Engineer: An aspartate in a target loop touches a run of residues in the starting antibody's CDR-H3. It belongs to an archaeal DUF2958 domain-containing protein, and the binder is an Fv.

Target sequence: MSRKFCDLSSKDLALLPALTFDHSCIGQEIIFMHLYNKKGMNWYLAEYGPISKRFFGFFENKTDGLTSGQCRYEEILAWAKKGPDWEPLIDESWRPVAAGEIPILVEYIKLMILQPDLT

Starting Fv: VH: EVQLQQSGPELVKPGASVKISCKASGYFFSNLLIHWVKQSHGKSLEWVGYTDDLRNKIGYNQKFKSKATLTLDNSSRTAYMELRSLTSEDSAVYYCVRQINTKKHFNRAYWGQGTTLTVSS VL: DIKMTQSPSSMYASLGERVTITCKASQGISNYLSWFQQKPGKSPKTLIYRTSNLADGVPSRFSGSGSGQDYSLTISSLEYEDMGIYYCLQNYKKPLTFGAGTKLELK

Computed backbone of the complex, before any changes:
């Protein structure tokens, strides 16, 4: 039932808008795709650059909890090499929704907003 | 696990330039926020500046703005600090420091092993 | 610049003793205060971040507290491996600034 991340076509990836480099309104980013694995990793993907092969989104693992940033397509793909429980799977029930409407992302976004600007 | 590997020690003459590298590794998917810190003679620590690839920003301590150039090569996940017009006052151990802004480790710092720079006539 | 005044500059302590090291910031830093330890010839190791969060692999005998301008690091029961120099760091406002350090020596 759940497709593997490696089974995504270029047409599937084209549903994500192109990478941008100013995320000052990160809670308004639409999360178009959710990936997960049995090891508790989650990828909340908002943007994809087909030339650079990079996503922008939010990422979660057990060690660090949530973070945001970019990751490479190949980095997501490579998790399958650690074993079948590490394989990234597509959340087929996922519907596009703003990051600020996803409860676990909201907690992290609030933490980011409270951080002082070091610039 | 987050790790930072810095380039090896440097012995250089006054007036030269040097470029110190700091490679980040680990299982993180997050952007790199890398600070640089100078430690002179086992004395006080001084912040040189930072690179932040999430916000596409570089910032400097005013004291070091004419001395240091900070860059980041995202593809190799390597930060660089170039120090120019070297004098004996630049002799120090230089650290790269990765700031982690994940939910569990928000605002946590991981230190590189340090790079010893000796400027000798 | 935010000045970090760390005290004491050095101290002698016995095994099993409770040790407290303090940092005072010249203005409020909203708990953006870290503690790290440096042993001779080694790189610094983060102990505490954001005032009271214990870094992974750091023994539970270390704790941090404080708010506003006043922060402290406590070692509940000193061990041999705790000898070294302890620093505080604020990363609330640039330039980031460090305390002068506290050298902790075995009595």
């Amino acid at each position: 039932m759940s497709r593997k991340f490696c089974d995504l076509s270029s047409k599937d990836l084209a549903l994500l808008p192109a990478l941008t480099f100013d995320h000052s309104c990160i809670g308004q980013e639409i999360i178009f795709m959710h990936l997960y694995n049995k090891k508790g990793m989650n990828w909340y993907l908002a943007e994809y650059g087909p030339i650079s092969k990079r996503f922008f989104g939010f990422f979660e693992n057990k060690t660090d909890g949530l973070t945001s940033g970019q990751c490479r397509y190949e980095e997501i793909l490579a998790w399958a090499k650690k074993g079948p429980d590490w394989e990234p799977l597509i959340d087929e029930s996922w519907r596009p929704v703003a990051a600020g409407e996803i409860p676990i992302l909201v907690e992290y976004i609030k933490l980011m907003i409270l951080q002082p600007d070091l610039t | 696990e987050v790790q930072l590997q810095q380039s090896g020690p440097e012995l250089v003459k006054p007036g030269a330039s040097v470029k110190i590298s700091c490679k980040a590794s680990g299982y993180f998917f997050s952007n790199l926020l890398i600070h640089w810190v100078k430690q002179s003679h086992g004395k006080s620590l001084e912040w040189v500046g930072y690179t932040d690839d999430l916000r596409n920003k570089i910032g400097y301590n005013q004291k070091f703005k004419s001395k240091a150039t900070l860059t980041l090569d995202n593809s190799s996940r390597t930060a660089y600090m170039e120090l120019r017009s070297l004098t004996s006052e630049d002799s120090a151990v230089y650290y790269c420091v990765r700031q982690i802004n994940t939910k569990k480790h928000f605002n946590r710092a991981y230190w590189g092993q340090g790079t010893t720079l000796t400027v000798s006539s | 610049d935010i000045k970090m005044t760390q005290s004491p500059s050095s101290m002698y302590a016995s095994l099993g003793e409770r040790v407290t090291i303090t940092c005072k910031a010249s203005q409020g830093i909203s708990n953006y205060l870290s503690w790290f330890q440096q042993k001779p010839g080694k790189s610094p190791k983060t102990l505490i971040y954001r005032t009271s969060n214990l870094a992974d692999g750091v023994p539970s005998r270390f704790s941090g507290s404080g708010s506003g301008q006043d922060y402290s690091l406590t070692i509940s029961s000193l061990e041999y491996e705790d000898m070294g120099i302890y620093y505080c760091l604020q990363n609330y406002k640039k330039p980031l600034t460090f305390g002068a350090g506290t050298k902790l020596e075995l009595k």

Analyst: That is target D64. Numbering runs sequentially along each chain, and antibody residues carry VH or VL. All structures and binding outcomes here are computed, with no experiment behind them.

At the start, CDR-H3 contacts target K62 to T67 and the helical residues E107, Y108 and L111. CDR-H1 lies against target F59, C71 and W79, while VL meets the target's tail, from Q115 to T119. Each variant is compared with the parent, the best design so far.

Engineer: Would VH N107D, in CDR-H3, compromise the hold on the target?

Analyst: Yes, the predicted hold weakens. The asparagine has no steady target contact, and the aspartate variant cannot be placed reliably. The added charge might disturb the loop, but the contacts don't explain the loss.

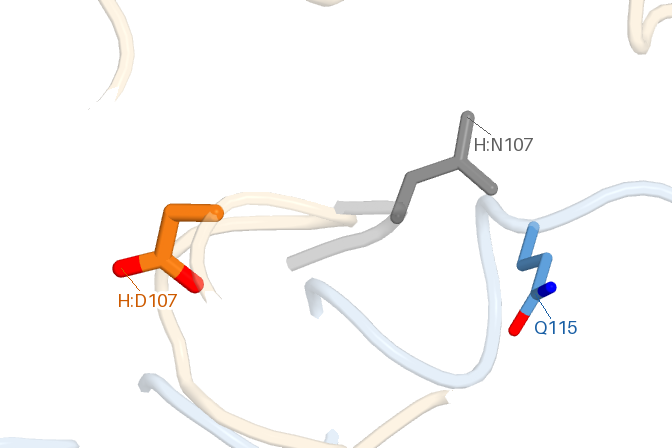
VH N107D laid onto the parent's pose near target Q115, with the old side chain gray, the new one orange and the target blue. Throughout, dashed lines are the polar contacts of just the one model drawn; the description keeps to bonds found in a majority of the models.

Engineer: Suppose VH R55E goes into CDR-H2. What happens to binding?

Analyst: It probably weakens. The arginine only grazes target Q115, and with glutamate no dependable pose emerges. Reversing the charge may be unwelcome at a site containing acidic residues such as target D22 and D117.

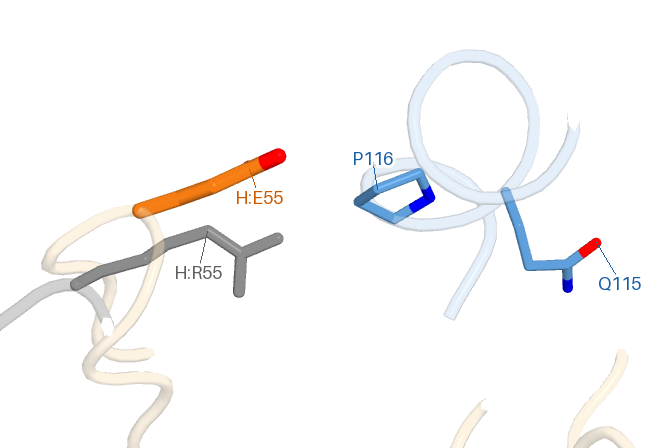
VH R55E with target Q115 and P116.

Engineer: Which way does VL Y92K, in CDR-L3, move binding?

Analyst: Downward, by prediction. The tyrosine rests against target P116, while the lysine variant's placement is uncertain. Aromatic rings pair well with proline, and a flexible, charged chain is plausibly a poor substitute.

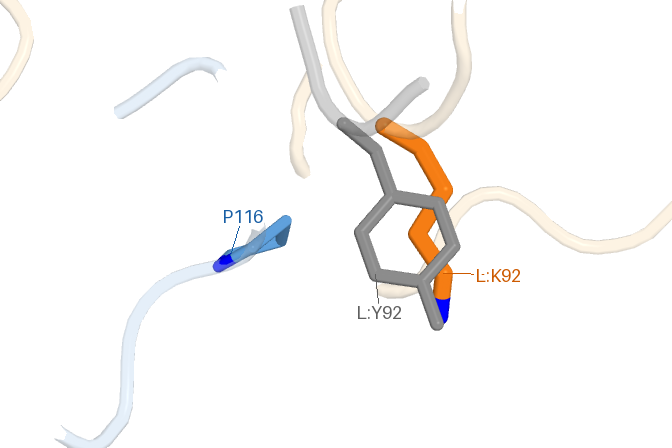
VL Y92K beside target P116.

Engineer: Is the VH Q99R variant a stronger binder?

Analyst: No, it is predicted to be weaker. This glutamine, at the base of CDR-H3, brushes target Q115 and L118. Arginine leaves the pose unresolved, perhaps because a longer, charged side chain crowds the target's tail.

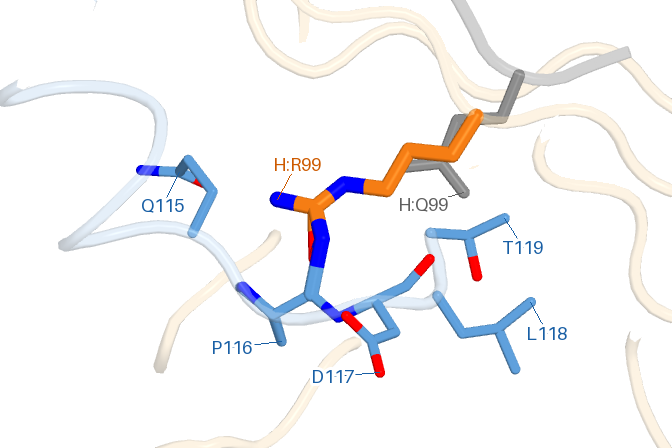
VH Q99R with target Q115, P116, D117, L118 and T119.

Engineer: How would an Fv carrying VH N101G fare against the parent?

Analyst: Likely worse. This CDR-H3 asparagine hydrogen-bonds to target Q115, and through its backbone to target Y108. The glycine variant has no trustworthy pose. Glycine removes the side-chain amide and adds flexibility, and either could unsettle the loop.

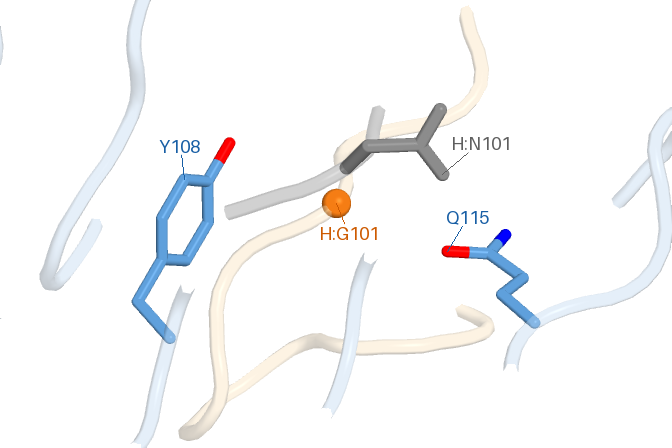
VH N101G with target Y108 and Q115.

Engineer: Does binding survive VH R108I intact?

Analyst: Yes, and it is predicted to improve, so this variant becomes the parent. Neither side chain at this CDR-H3 position steadily touches the target, but contacts shift elsewhere. VH K57 gains a salt bridge with target D117, and VL L96 settles against target L118. VH S30 trades packing on target T67 for a hydrogen bond to the backbone of target Q70, and VL Y92 leaves target P116. I infer an indirect effect on loop shape or the seating of the Fv.

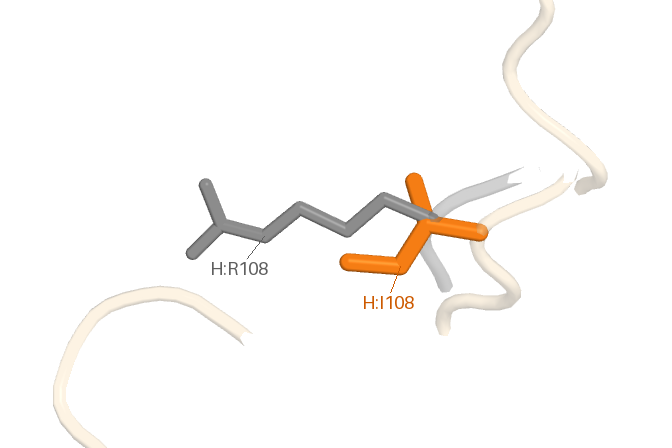
VH R108I, with no target residue near enough to draw.

Engineer: Would VL N91V, in CDR-L3, loosen the hold?

Analyst: Unlikely; the predicted hold stays about the same, and the parent stands. Asparagine and valine both only skim target P116 and L118. VH N31 gains a backbone hydrogen bond with target S68 and VH L54 meets target H23, while VH S30 loses its bond to target Q70. The reshuffle brings no clear benefit.

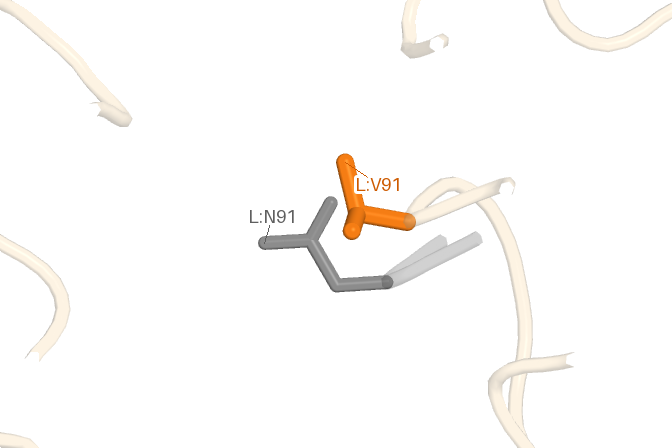
VL N91V, with no target residue within drawing range.

Engineer: Suppose we introduce VH I58L in CDR-H2. What follows?

Analyst: Probably little change in binding, so isoleucine stays. Both residues make only glancing contact with target T119, which presumably leaves little to gain from exchanging similar hydrophobic side chains.

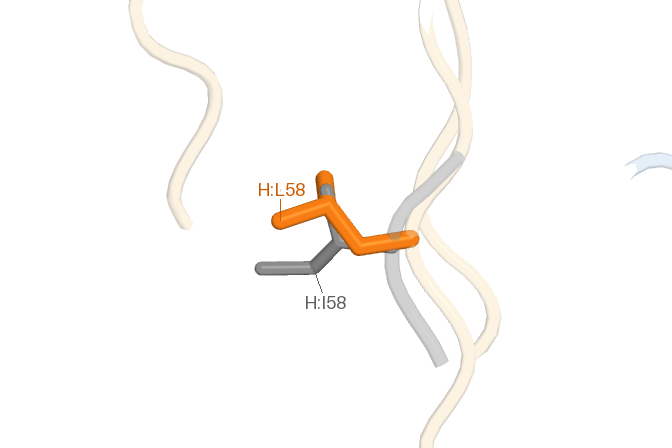
VH I58L, shown without target residues because none is close enough.

Engineer: In what direction, if any, does VL Y32W move binding?

Analyst: Predicted binding stays put, and the parent is kept. This CDR-L1 tyrosine hydrogen-bonds to the backbone of target L114 and lies against target P116. Tryptophan loses that bond but covers target Q115 as well as P116, while VH K104 stops packing against target D64. The broader ring may roughly offset those losses.

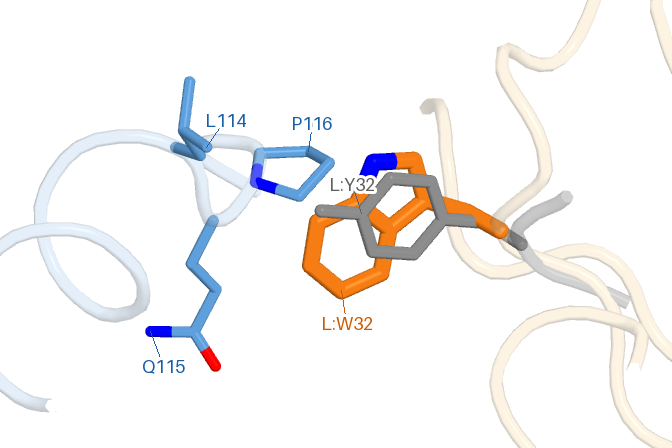
VL Y32W with target L114, Q115 and P116.

Engineer: Does the VL L96I variant bind more strongly?

Analyst: No, it is expected to bind about as well, and leucine stays. Either side chain at this CDR-L3 position packs against target L118, so the branching seems unimportant. VL Y32 loses its bond to target L114 at no evident cost.

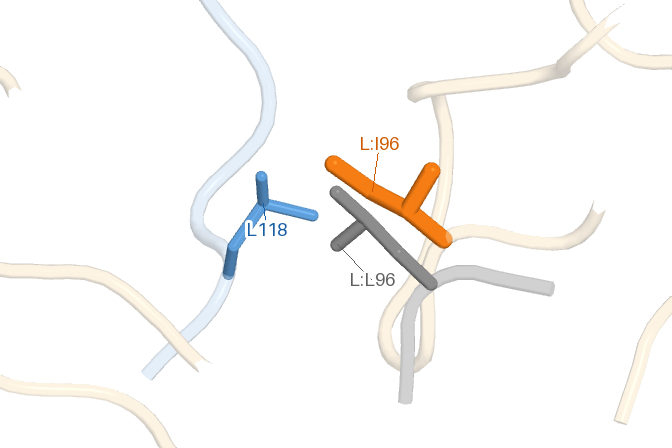
VL L96I beside target L118.

Engineer: With VH Y27F in CDR-H1, how would the Fv compare with the parent?

Analyst: Likely on par, so it isn't carried forward. In the parent, the tyrosine packs against target D64 and hydrogen-bonds to it. Phenylalanine lacks the hydroxyl and makes no lasting contact, while VH F29 gains packing on target C71. The tyrosine's bond appears dispensable.

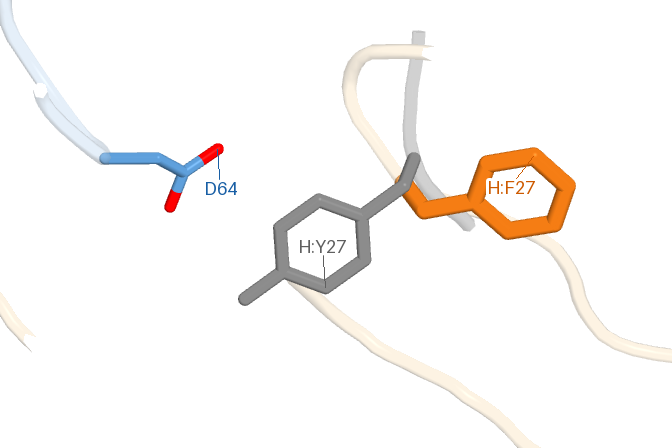
VH Y27F beside target D64.

Engineer: Does binding come through VH K104F intact?

Analyst: No, predicted binding weakens sharply. This CDR-H3 lysine hydrogen-bonds to the backbone of target K62, pairs backbone to backbone with target D64, and lies along target D64 and G65. With phenylalanine, no convincing pose is found. A rigid ring with no hydrogen-bond donor probably suits this polar loop poorly.

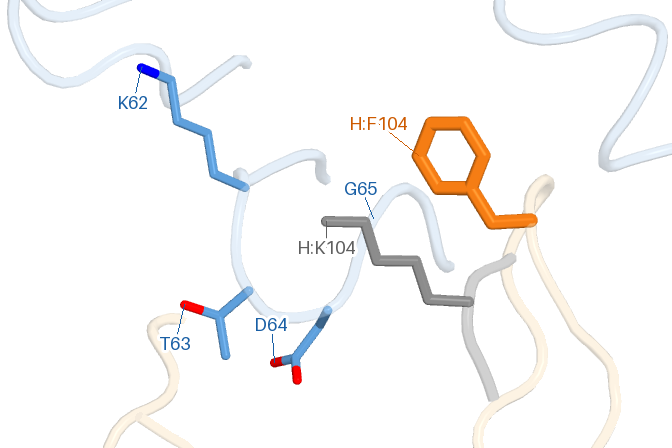
VH K104F with target K62, T63, D64 and G65.

Engineer: Would VH N101G compromise the hold now that the parent carries VH R108I?

Analyst: Yes, and the predicted loss is large. The asparagine here bonds to target Q115, and through its backbone to target T67 and Y108. Glycine again leaves the complex ill-defined. Losses in both backgrounds suggest that the loop relies on this side chain or the restraint it provides.

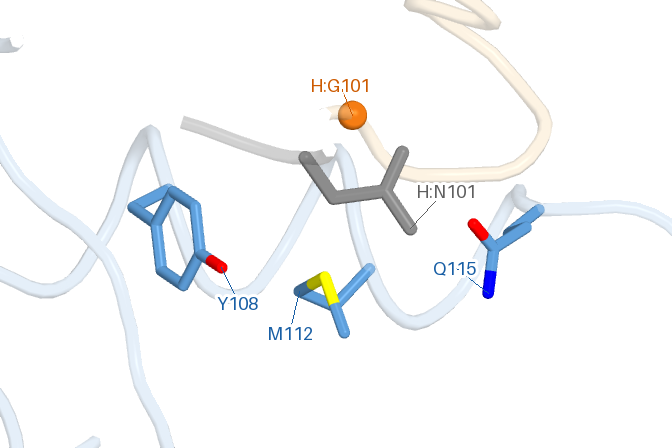
VH N101G laid onto the parent's pose, with target Y108, M112 and Q115.

Engineer: Suppose VH A109F is introduced at the end of CDR-H3. What happens?

Analyst: Binding likely improves, and this becomes the parent. Neither alanine nor phenylalanine holds a target contact. In CDR-H1, however, VH F28 gains packing on target C71 and E75, and VH F29 on target G57, while VH S30 loses its bond to target Q70. The ring may brace the antibody's own loops, though the contacts don't establish that.

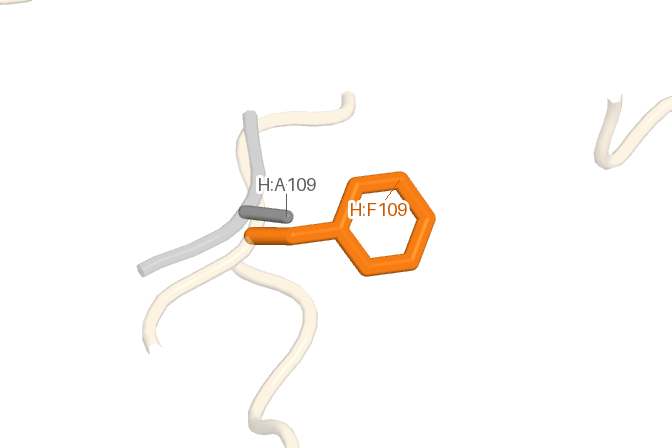
VH A109F, with no target residue close enough to appear.

Engineer: Where does VH K103T, in CDR-H3, take binding?

Analyst: Upward in the predictions, so it is kept. The lysine pairs backbone to backbone with target L66, packs against target L66 and E107, and forms a salt bridge with the latter. Threonine gives up the bridge but keeps the pairing and packing. It adds a hydrogen bond to the backbone of target L66 and reaches target Y108 and L111.

Elsewhere, VH S30 gains a hydrogen bond to target T67. VH F29 and VH N101 lose backbone bonds to target T67 and Y108, respectively, and VH F106 leaves target M112. A compact residue offering both a hydroxyl and a methyl seems to suit this partly hydrophobic spot better than a long, charged one.

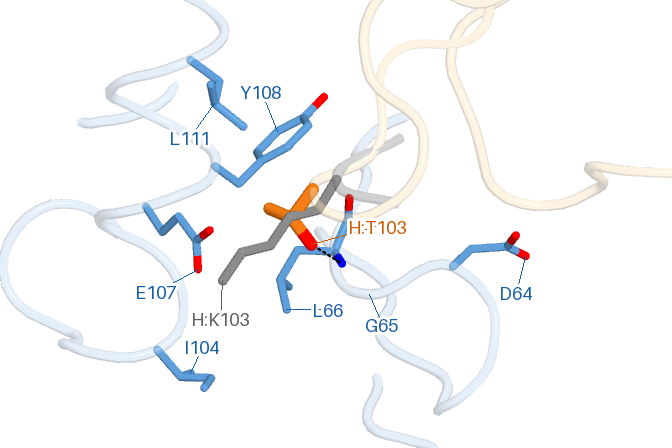
VH K103T with target D64, G65, L66, I104, E107, Y108 and L111.

Engineer: Which design is best overall?

Analyst: The one carrying VH K103T+R108I+A109F. Its predicted binding is far better than the starting design's, and its interface is modelled with confidence.

Final Fv: VH: EVQLQQSGPELVKPGASVKISCKASGYFFSNLLIHWVKQSHGKSLEWVGYTDDLRNKIGYNQKFKSKATLTLDNSSRTAYMELRSLTSEDSAVYYCVRQINTTKHFNIFYWGQGTTLTVSS VL: DIKMTQSPSSMYASLGERVTITCKASQGISNYLSWFQQKPGKSPKTLIYRTSNLADGVPSRFSGSGSGQDYSLTISSLEYEDMGIYYCLQNYKKPLTFGAGTKLELK

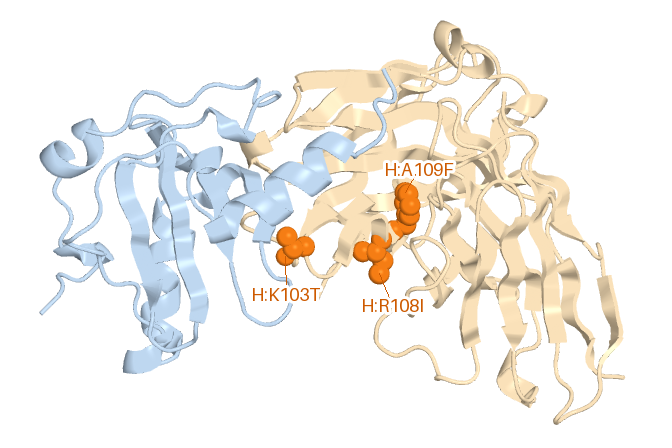
The whole final complex, with the target pale blue, the binder pale orange and the side chains changed from the start as orange spheres.

Engineer: What does this target want from a binder?

Analyst: The predictions favor a CDR-H3 that hydrogen-bonds along the target backbone from K62 to L66. They favor lysine at VH 104 beside target D64, threonine at VH 103 against target L66, Y108 and L111, and asparagine at VH 101 for target Q115. Hydrophobic residues at VH 108 and 109 help, apparently indirectly.

At the target's tail, either tyrosine or tryptophan at VL 32 suits target P116, and either leucine or isoleucine at VL 96 suits target L118. VH F28, F29, L54 and F106 supply hydrophobic packing and VH K57 pairs with target D117, though no variant tests those positions.

The predictions disfavor glycine at VH 101 and phenylalanine at VH 104 most strongly. They also count against the charge changes VH N107D, VH R55E, VH Q99R and VL Y92K, even where the original residue has little or no contact with the target.